The target was the eukaryotic chloroplastic ATP synthase epsilon chain.

Target sequence: MTFNLCVLTPNRIVWDSEVKEIILSTNSGQIGVLQNHAPIATALDIGILRIRLKDRWLTMALMGGFARIGNNEITILVTDAESASDINPQEAQQTLQIAEANLNKAEGKRETIEANLSLRRAKTRVEAIVETIKRIS

Starting minibinder sequence: MKKPTKKEKEEVKKELPSLEKFYEKLKEKLPDSENEELMFMLVELLEKFIKTAKERKYKKIKRNIRILSIANSMVSEYLERVKEKKDKKKKKN

Here is the predicted structure of the unmutated complex.
């Protein structure tokens, strides 16, 4: 049994096809979605999306936005989304180091908010790679 | 040759200002929000969607219409859910 998942960013449609299951991991916990899940419309924090196809799982890093569930469809609207398989591990580690340094240098409330979001996003990219390795094995 | 139809041009002209109104509404709430990090993220999201839609104008028009329509629908539904929670909290107080 399947339902339609659509993942959108400002620039592209990242995913638009049927899937068997998804798991959204957010700061408030995980949401598992199967066919006929009760309707939800919510803000979606920075986190990991796991997608179950026939016999495998895919992992994406999501950079925050909105999620809508209902009518046997899930729509995710985010600032960015990257499949774990497309993330360069060396670049992800370098981005994490830069984000850590920028947070240490941040001054004032606004700059600190921006730096913390960037750090959380960089951590999530690294987490997506690690999660994909665990699932493949 | 991928020229947009008159109907497609009209749809972008409707959807983009609608999203801009939501963006301004969220931006007004940002200084007073209880969750400043989440609100900043949502304002950033709408800003990027609006900027991208303006840069594309009528290029890839079917995709742009779909993205704008979905964004408007999802933001509108989210804001209604937030308003409903506030209204219930006020009645309890």
């Amino acid at each position: 049994m399947t339902f339609n998942l659509c993942v959108l960013t400002p620039n592209r449609i990242v995913w638009d096809s049927e899937v068997k299951e998804i798991i959204l991991s957010t700061n408030s916990g995980q949401i598992g979605v199967l066919q006929n899940h009760a309707p939800i419309a919510t803000a979606l924090d920075i986190g990991i999306l796991r997608i179950r196809l026939k016999d495998r799982w895919l992992t994406m890093a999501l950079m925050g936005g909105f999620a809508r569930i209902g009518n046997n469809e899930i729509t995710i609207l985010v600032t960015d989304a990257e499949s774990a398989s497309d993330i360069n591990p060396q670049e992800a580690q370098q981005t994490l180091q830069i984000a850590e340094a920028n947070l240490n240098k941040a001054e004032g409330k606004r700059e600190t908010i921006e730096a913390n979001l960037s750090l959380r996003r960089a951590k999530t990219r690294v987490e997506a790679i690690v999660e994909t390795i665990k699932r493949i094995s | 040759m991928k020229k947009p139809t008159k109907k497609e041009k009209e749809e972008v002209k409707k959807e983009l200002p609608s999203l801009e109104k939501f963006y301004e509404k969220l931006k007004e709430k940002l200084p007073d929000s209880e969750n400043e990090e989440l609100m900043f993220m949502l304002v950033e999201l709408l800003e990027k969607f609006i900027k991208t839609a303006k840069e594309r104008k009528y290029k890839k028009i079917k995709r742009n219409i779909r993205i704008l329509s979905i964004a408007n629908s999802m933001v509108s539904e989210y804001l209604e859910r937030v308003k409903e929670k506030k209204d219930k909290k006020k009645k309890k107080n």

All structures and outcomes described here were computed, and none was confirmed by experiment.

## Mutant 1: E44P

The first edit placed proline in binder helix 2, where E44 formed a salt bridge with target R121. The mutant ranked far lower than the starting design, which remained the current lead. P44 made no lasting target contact, and binder F40 lost touch with target L117. Proline carries no charge and lacks the backbone NH needed for helical hydrogen bonding, so both the missing bridge and a distorted helix may have contributed.

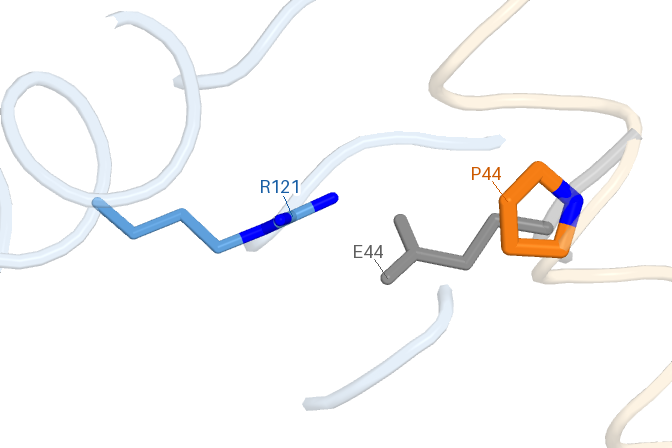
E44P is shown near target R121, with the old side chain in gray, the new one in orange and target residues in blue. Throughout, dashed lines are the polar contacts of just the one model drawn; only those that persist from model to model count as bonds in the text.

## Mutant 2: L42V+R66N

Binder L42, in helix 2, rested against target A43, G65 and F66, while R66, in helix 3, paired with target D16. Predicted binding was greatly reduced by the double edit. V42 reached only target F66, and N66 had no stable partner. The shorter valine probably underfilled a nonpolar patch and the neutral asparagine gave up a salt bridge, but their effects could not be separated.

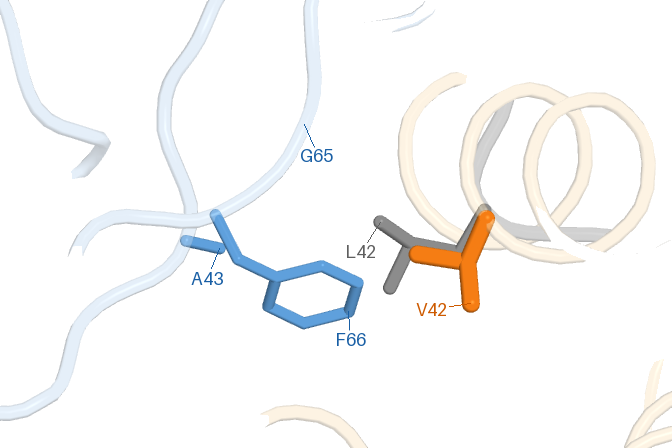
L42V is shown with target A43, G65 and F66.

## Mutant 3: L45F

Phenylalanine replaced L45, a binder helix 2 residue lying against target G65, F66, V78 and T79. This edit was expected to hurt considerably. F45 exchanged target G65 for L77, and binder F49 lost its contact with target T9. The rigid ring may have fitted poorly beside the target's glycine-containing loop and disturbed the packing one helical turn away.

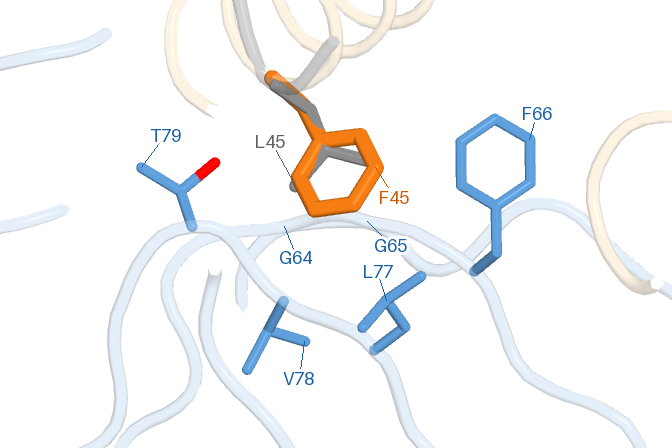
L45F is shown among target G64, G65, F66, L77, V78 and T79.

## Mutant 4: F49W

Farther along binder helix 2, F49 touched target T9, P10 and L77 and was enlarged to tryptophan. The mutant ranked lower than the current lead. W49 kept those partners and added target L8, but binder T52 no longer met target N11. The larger ring plausibly crowded the site, offsetting any benefit from its wider reach.

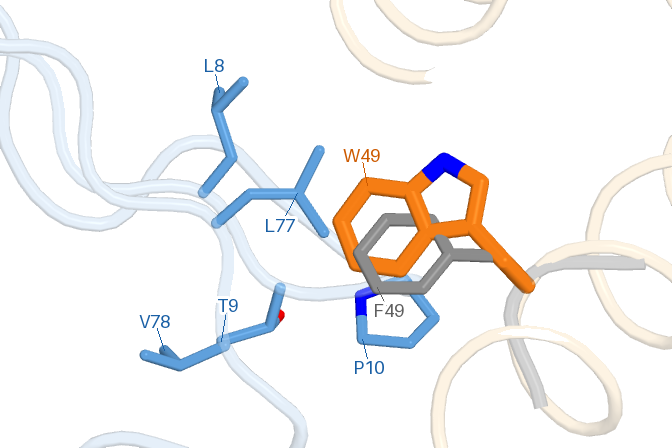
F49W is shown beside target L8, T9, P10, L77 and V78.

## Mutant 5: E15K+S18R

These edits introduced basic side chains into binder helix 1, where neither E15 nor S18 consistently touched the target. Predicted binding was improved, and the mutant became the current lead, carrying both edits forward. K15 and R18 also stayed clear of the target, although binder R66 gained a contact with target I13. The contacts did not readily explain the gain. An indirect effect of charge or helix stability was possible, and neither edit could be credited alone.

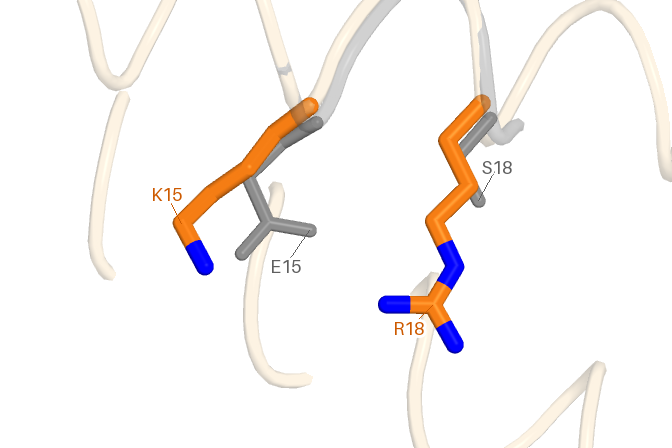
E15K+S18R is shown, with no target residue close enough to be drawn.

## Mutant 6: L42F+L46S

In binder helix 2, L42 covered target A43, G65 and F66, and L46 only grazed that same F66. Changing them to phenylalanine and serine gave a mutant that ranked far below the current lead. F42 retained the leucine's partners, S46 had none, and binder L45, K48 and F49 lost target G65, T79 and T9, respectively. A bulkier ring, the removal of a supporting hydrophobic side chain, or both may have unsettled the helix.

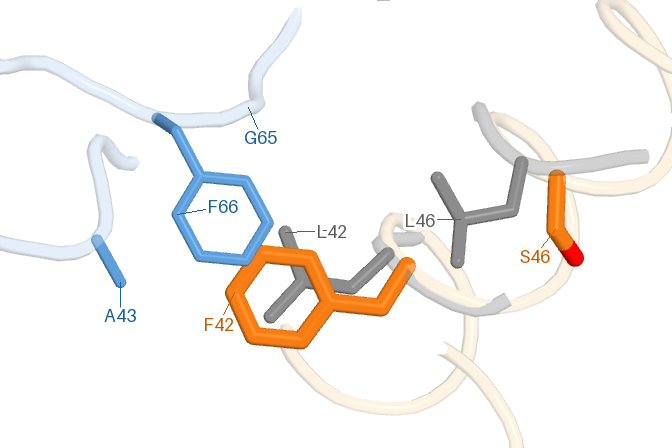
L42F+L46S is shown with target A43, G65 and F66.

## Mutant 7: L42G+E77P

Here glycine replaced binder L42 over target A43, G65 and F66, and proline replaced E77, which leaned on target A41 from helix 3. Together the edits were expected to hurt severely. Neither new residue held a target contact, and binder M41 and Y78 lost target G64 and A43, respectively. Besides removing packing surface, glycine and proline both tend to destabilize helices, so either could have caused the decline.

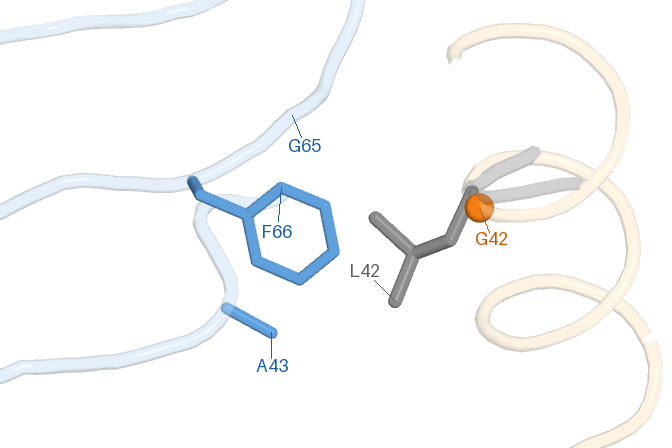
L42G is shown opposite target A43, G65 and F66.

## Mutant 8: L42A+Y78F

Binder L42 shared target A43 and F66 with Y78 of helix 3, a neighboring residue at the interface. L42 was shortened to alanine and Y78 was stripped of its hydroxyl. Predicted binding was sharply reduced. Each new side chain touched only target F66. Every replacement of L42, smaller or larger, had accompanied a large decline, suggesting that leucine's shape suited this patch, although none was tested alone.

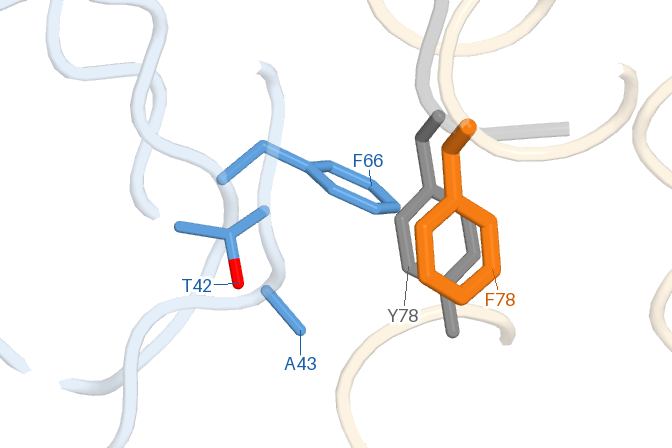
Y78F is shown near target T42, A43 and F66.

## Mutant 9: L26H+K48Y

L26 in binder helix 1 had marginal contact with target F66, and K48 in helix 2 lay against target T79. With histidine and tyrosine in their places, the design ranked much lower. H26 did not engage the target, whereas Y48 touched target P10, N11 and T79 and hydrogen-bonded to N11. However, the binder shifted, separating its L42 from target A43 and G65 and its M41 from target G64. The new contacts apparently could not compensate, and either edit might have driven the movement.

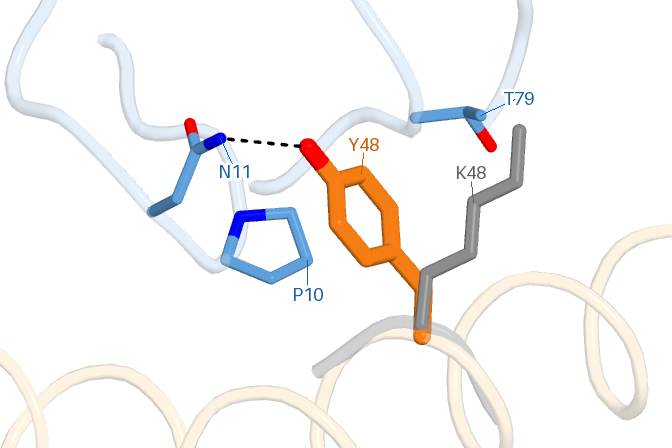
K48Y is shown with target P10, N11 and T79.

## Mutant 10: A71Y

A71, a small residue in binder helix 3 that just brushed target L77, became tyrosine. A large reduction in predicted binding followed. Y71 found no consistent target partner, while binder L42 lost target A43 and G65 and binder L45 also lost G65. The position probably had too little room for a ring, which may have displaced the surrounding helices.

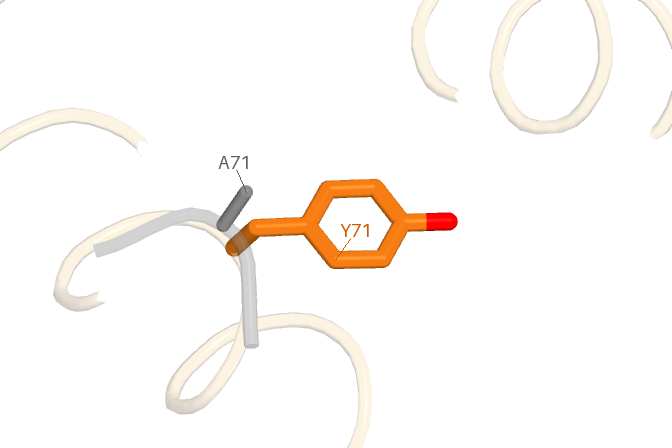
A71Y is shown with the old binder laid onto the new pose and no target residue near enough to be drawn.

## Mutant 11: F49I

Binder F49, the helix 2 residue facing target T9, P10 and L77, was next changed to isoleucine. This edit was expected to help, and it joined E15K+S18R in the current lead. I49 retained target P10 and L77. Binder L45, R63 and I70 gained target P10, I13 and T75, respectively, although some contacts lapsed, including that of binder L45 with target T79. Taken with the tryptophan result, this suggested that a compact hydrophobic side chain let the helices settle more favorably than an aromatic one.

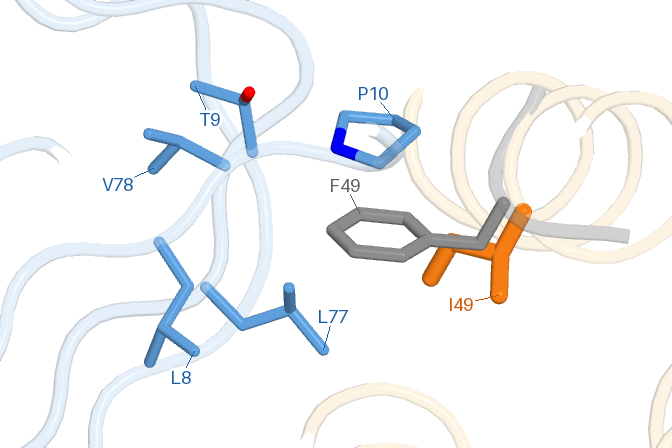
F49I is shown beside target L8, T9, P10, L77 and V78.

## Mutant 12: F40Y+Y78F

A hydroxyl was added to F40, which lay in binder helix 2 against target helix residues R110, I113, E114 and L117. Another was removed from binder Y78, next to target A43 and F66. Predicted binding was essentially unchanged, and the current lead was kept. Y40 hydrogen-bonded to target E114 but lost R110, and F78 touched only target F66. The retained rings probably preserved the main packing, though opposing effects could have cancelled.

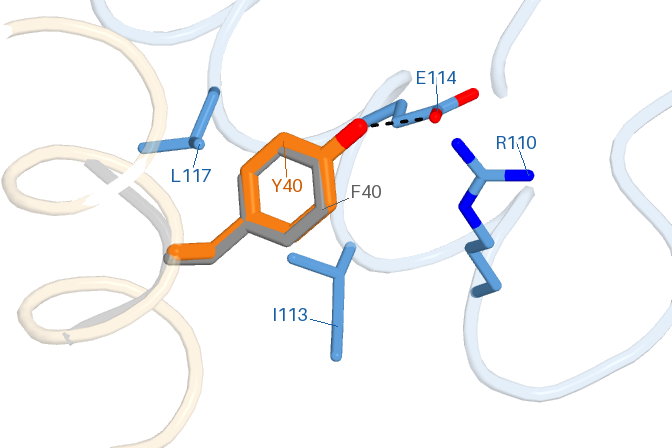
F40Y is shown against target R110, I113, E114 and L117.

## Mutant 13: R63L+Y78F

Both edits fell in binder helix 3, where R63 contacted target R12 and I13, and Y78 contacted target A43 and F66. The mutant ranked about level with the current lead and was not adopted. L63 kept target I13, and F78 kept both of the tyrosine's partners. Neither the arginine's charge nor the hydroxyl appeared essential, which made L42A the likelier cause of the decline in mutant 8.

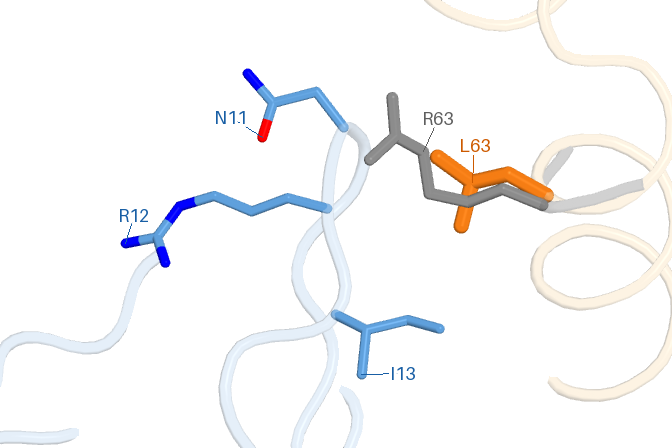
R63L is shown near target N11, R12 and I13.

## Mutant 14: E37D

E37 in binder helix 2, which formed a hydrogen bond with target N116 and a salt bridge with target R120, was shortened to aspartate. The edit was expected neither to help nor to hurt, and was left out. D37 preserved both interactions and also touched target L117. The carboxylate seemed to matter more than the length of the side chain bearing it.

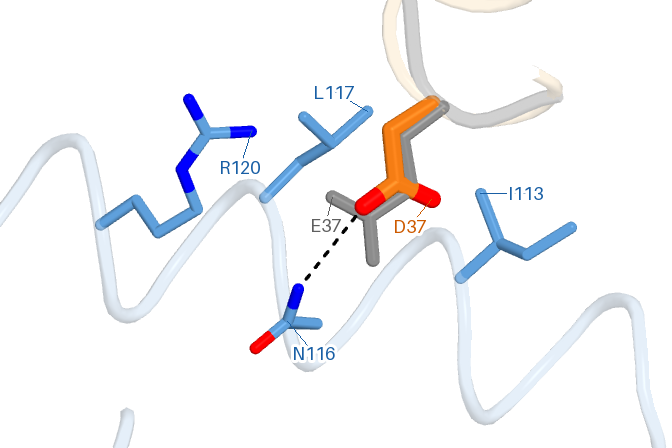
E37D is shown with target I113, N116, L117 and R120.

## Mutant 15: I70V+V75I

In binder helix 3, I70 met target L8 and T75, and V75 met target F66. Swapping isoleucine and valine left predicted binding about the same, so the current lead stood. V70 kept target L8 and traded T75 for L77, while I75 remained on target F66. These strand surfaces apparently tolerated small size changes among branched hydrophobic residues.

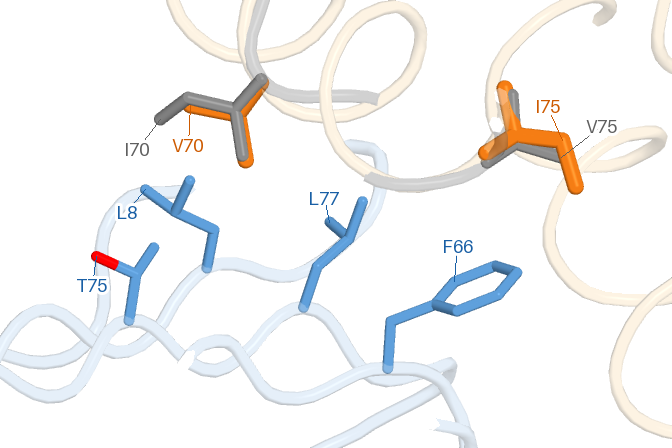
I70V+V75I is shown with target L8, F66, T75 and L77.

## Mutant 16: M41R

Arginine was substituted for M41, which reached from binder helix 2 to target loop residues I46 and G64. The resulting design ranked lower. R41 touched target I46 and L117 and formed a salt bridge with target D45, but it also approached the positively charged target R120. Binder L42 and M74 lost target A43 and A41, respectively. Repulsion and disturbed nonpolar packing probably outweighed the new bridge.

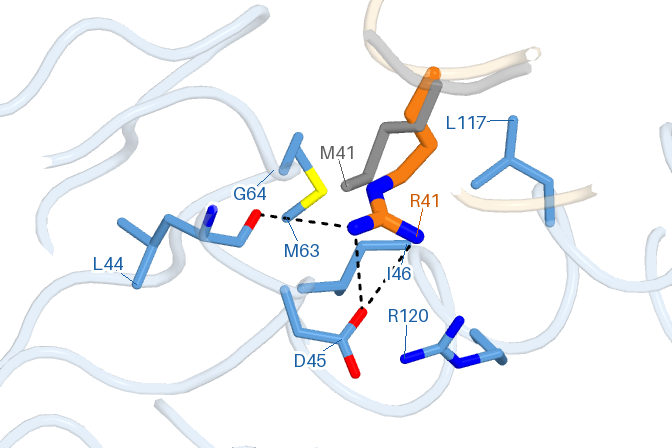
M41R is shown among target L44, D45, I46, M63, G64, L117 and R120.

## Mutant 17: I67T

Binder I67, adjoining target N11 from helix 3, was replaced by the smaller, polar threonine. No appreciable change in predicted binding resulted, and the edit was not retained. T67 only skimmed target L8 and P10, while binder R56 gained a hydrogen bond to the backbone of target N11. That bond may have offset the lost packing.

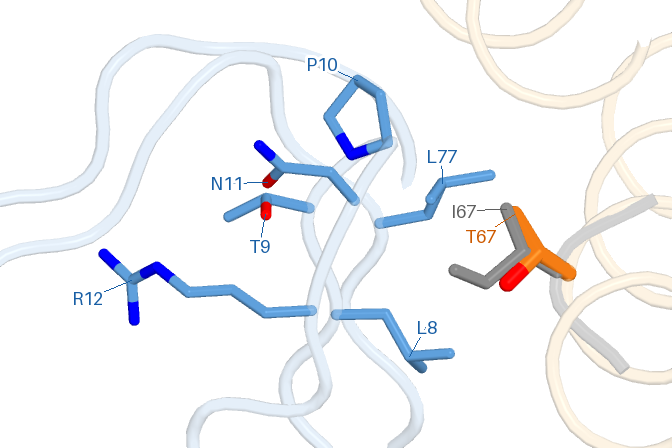
I67T is shown near target L8, T9, P10, N11, R12 and L77.

## Mutant 18: F40Y+S73E

Tyrosine again replaced binder F40 against target R110, I113, E114 and L117, this time with glutamate at S73, a helix 3 residue hydrogen-bonded to target R68. The mutant ranked alongside the current lead without displacing it. Y40 again bonded to target E114 and lost R110. E73 made only glancing contact with target R68, so the opposite charges did not yield a salt bridge. Neither polar change seemed to offer a net advantage.

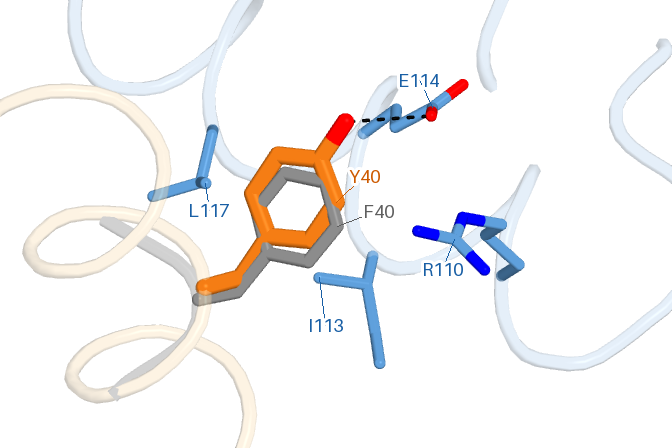
F40Y is shown with target R110, I113, E114 and L117.

## Final design and target preferences

The best design was mutant 11, carrying E15K+S18R+F49I. It ranked far higher than the starting design, and its interface was predicted with confidence.

Final sequence: MKKPTKKEKEEVKKKLPRLEKFYEKLKEKLPDSENEELMFMLVELLEKIIKTAKERKYKKIKRNIRILSIANSMVSEYLERVKEKKDKKKKKN

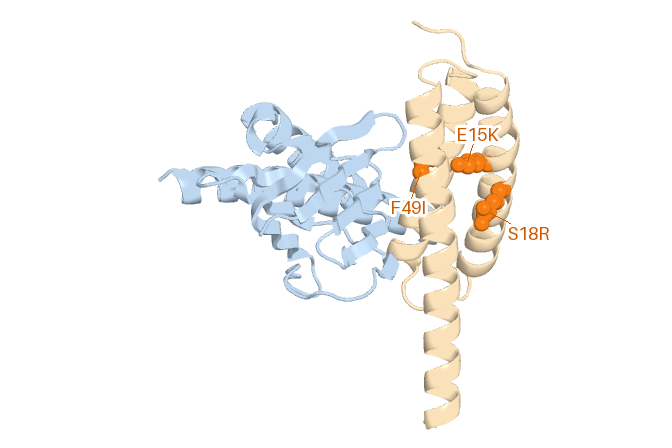
The final complex is shown with the target in pale blue, the binder in pale orange and the side chains that differ from the start as orange spheres.

The predictions favored a closely fitted nonpolar center on binder helices 2 and 3. Leucine was preferred at binder position 45 and probably at 42, both covering target G65 and F66, with isoleucine at 49 against target P10 and L77 and methionine at 41 beside target I46 and G64. Binder M74, never edited, spanned the target strands around F66, and alanine suited the neighboring position 71. Either phenylalanine or tyrosine appeared acceptable at binder positions 40 and 78, as did isoleucine or valine at 70 and 75.

Around this center, the modelled interface paired acidic binder residues 36, 37, 44 and 77 with target K109, R120, R121 and R68, respectively, and binder R66 with target D16. The basic pair at binder positions 15 and 18 was also favored, for reasons that remained unclear. The predictions argued against proline or glycine within the contact helices, aromatic bulk at binder positions 45, 49 and 71, and a positive charge at 41 near target R120.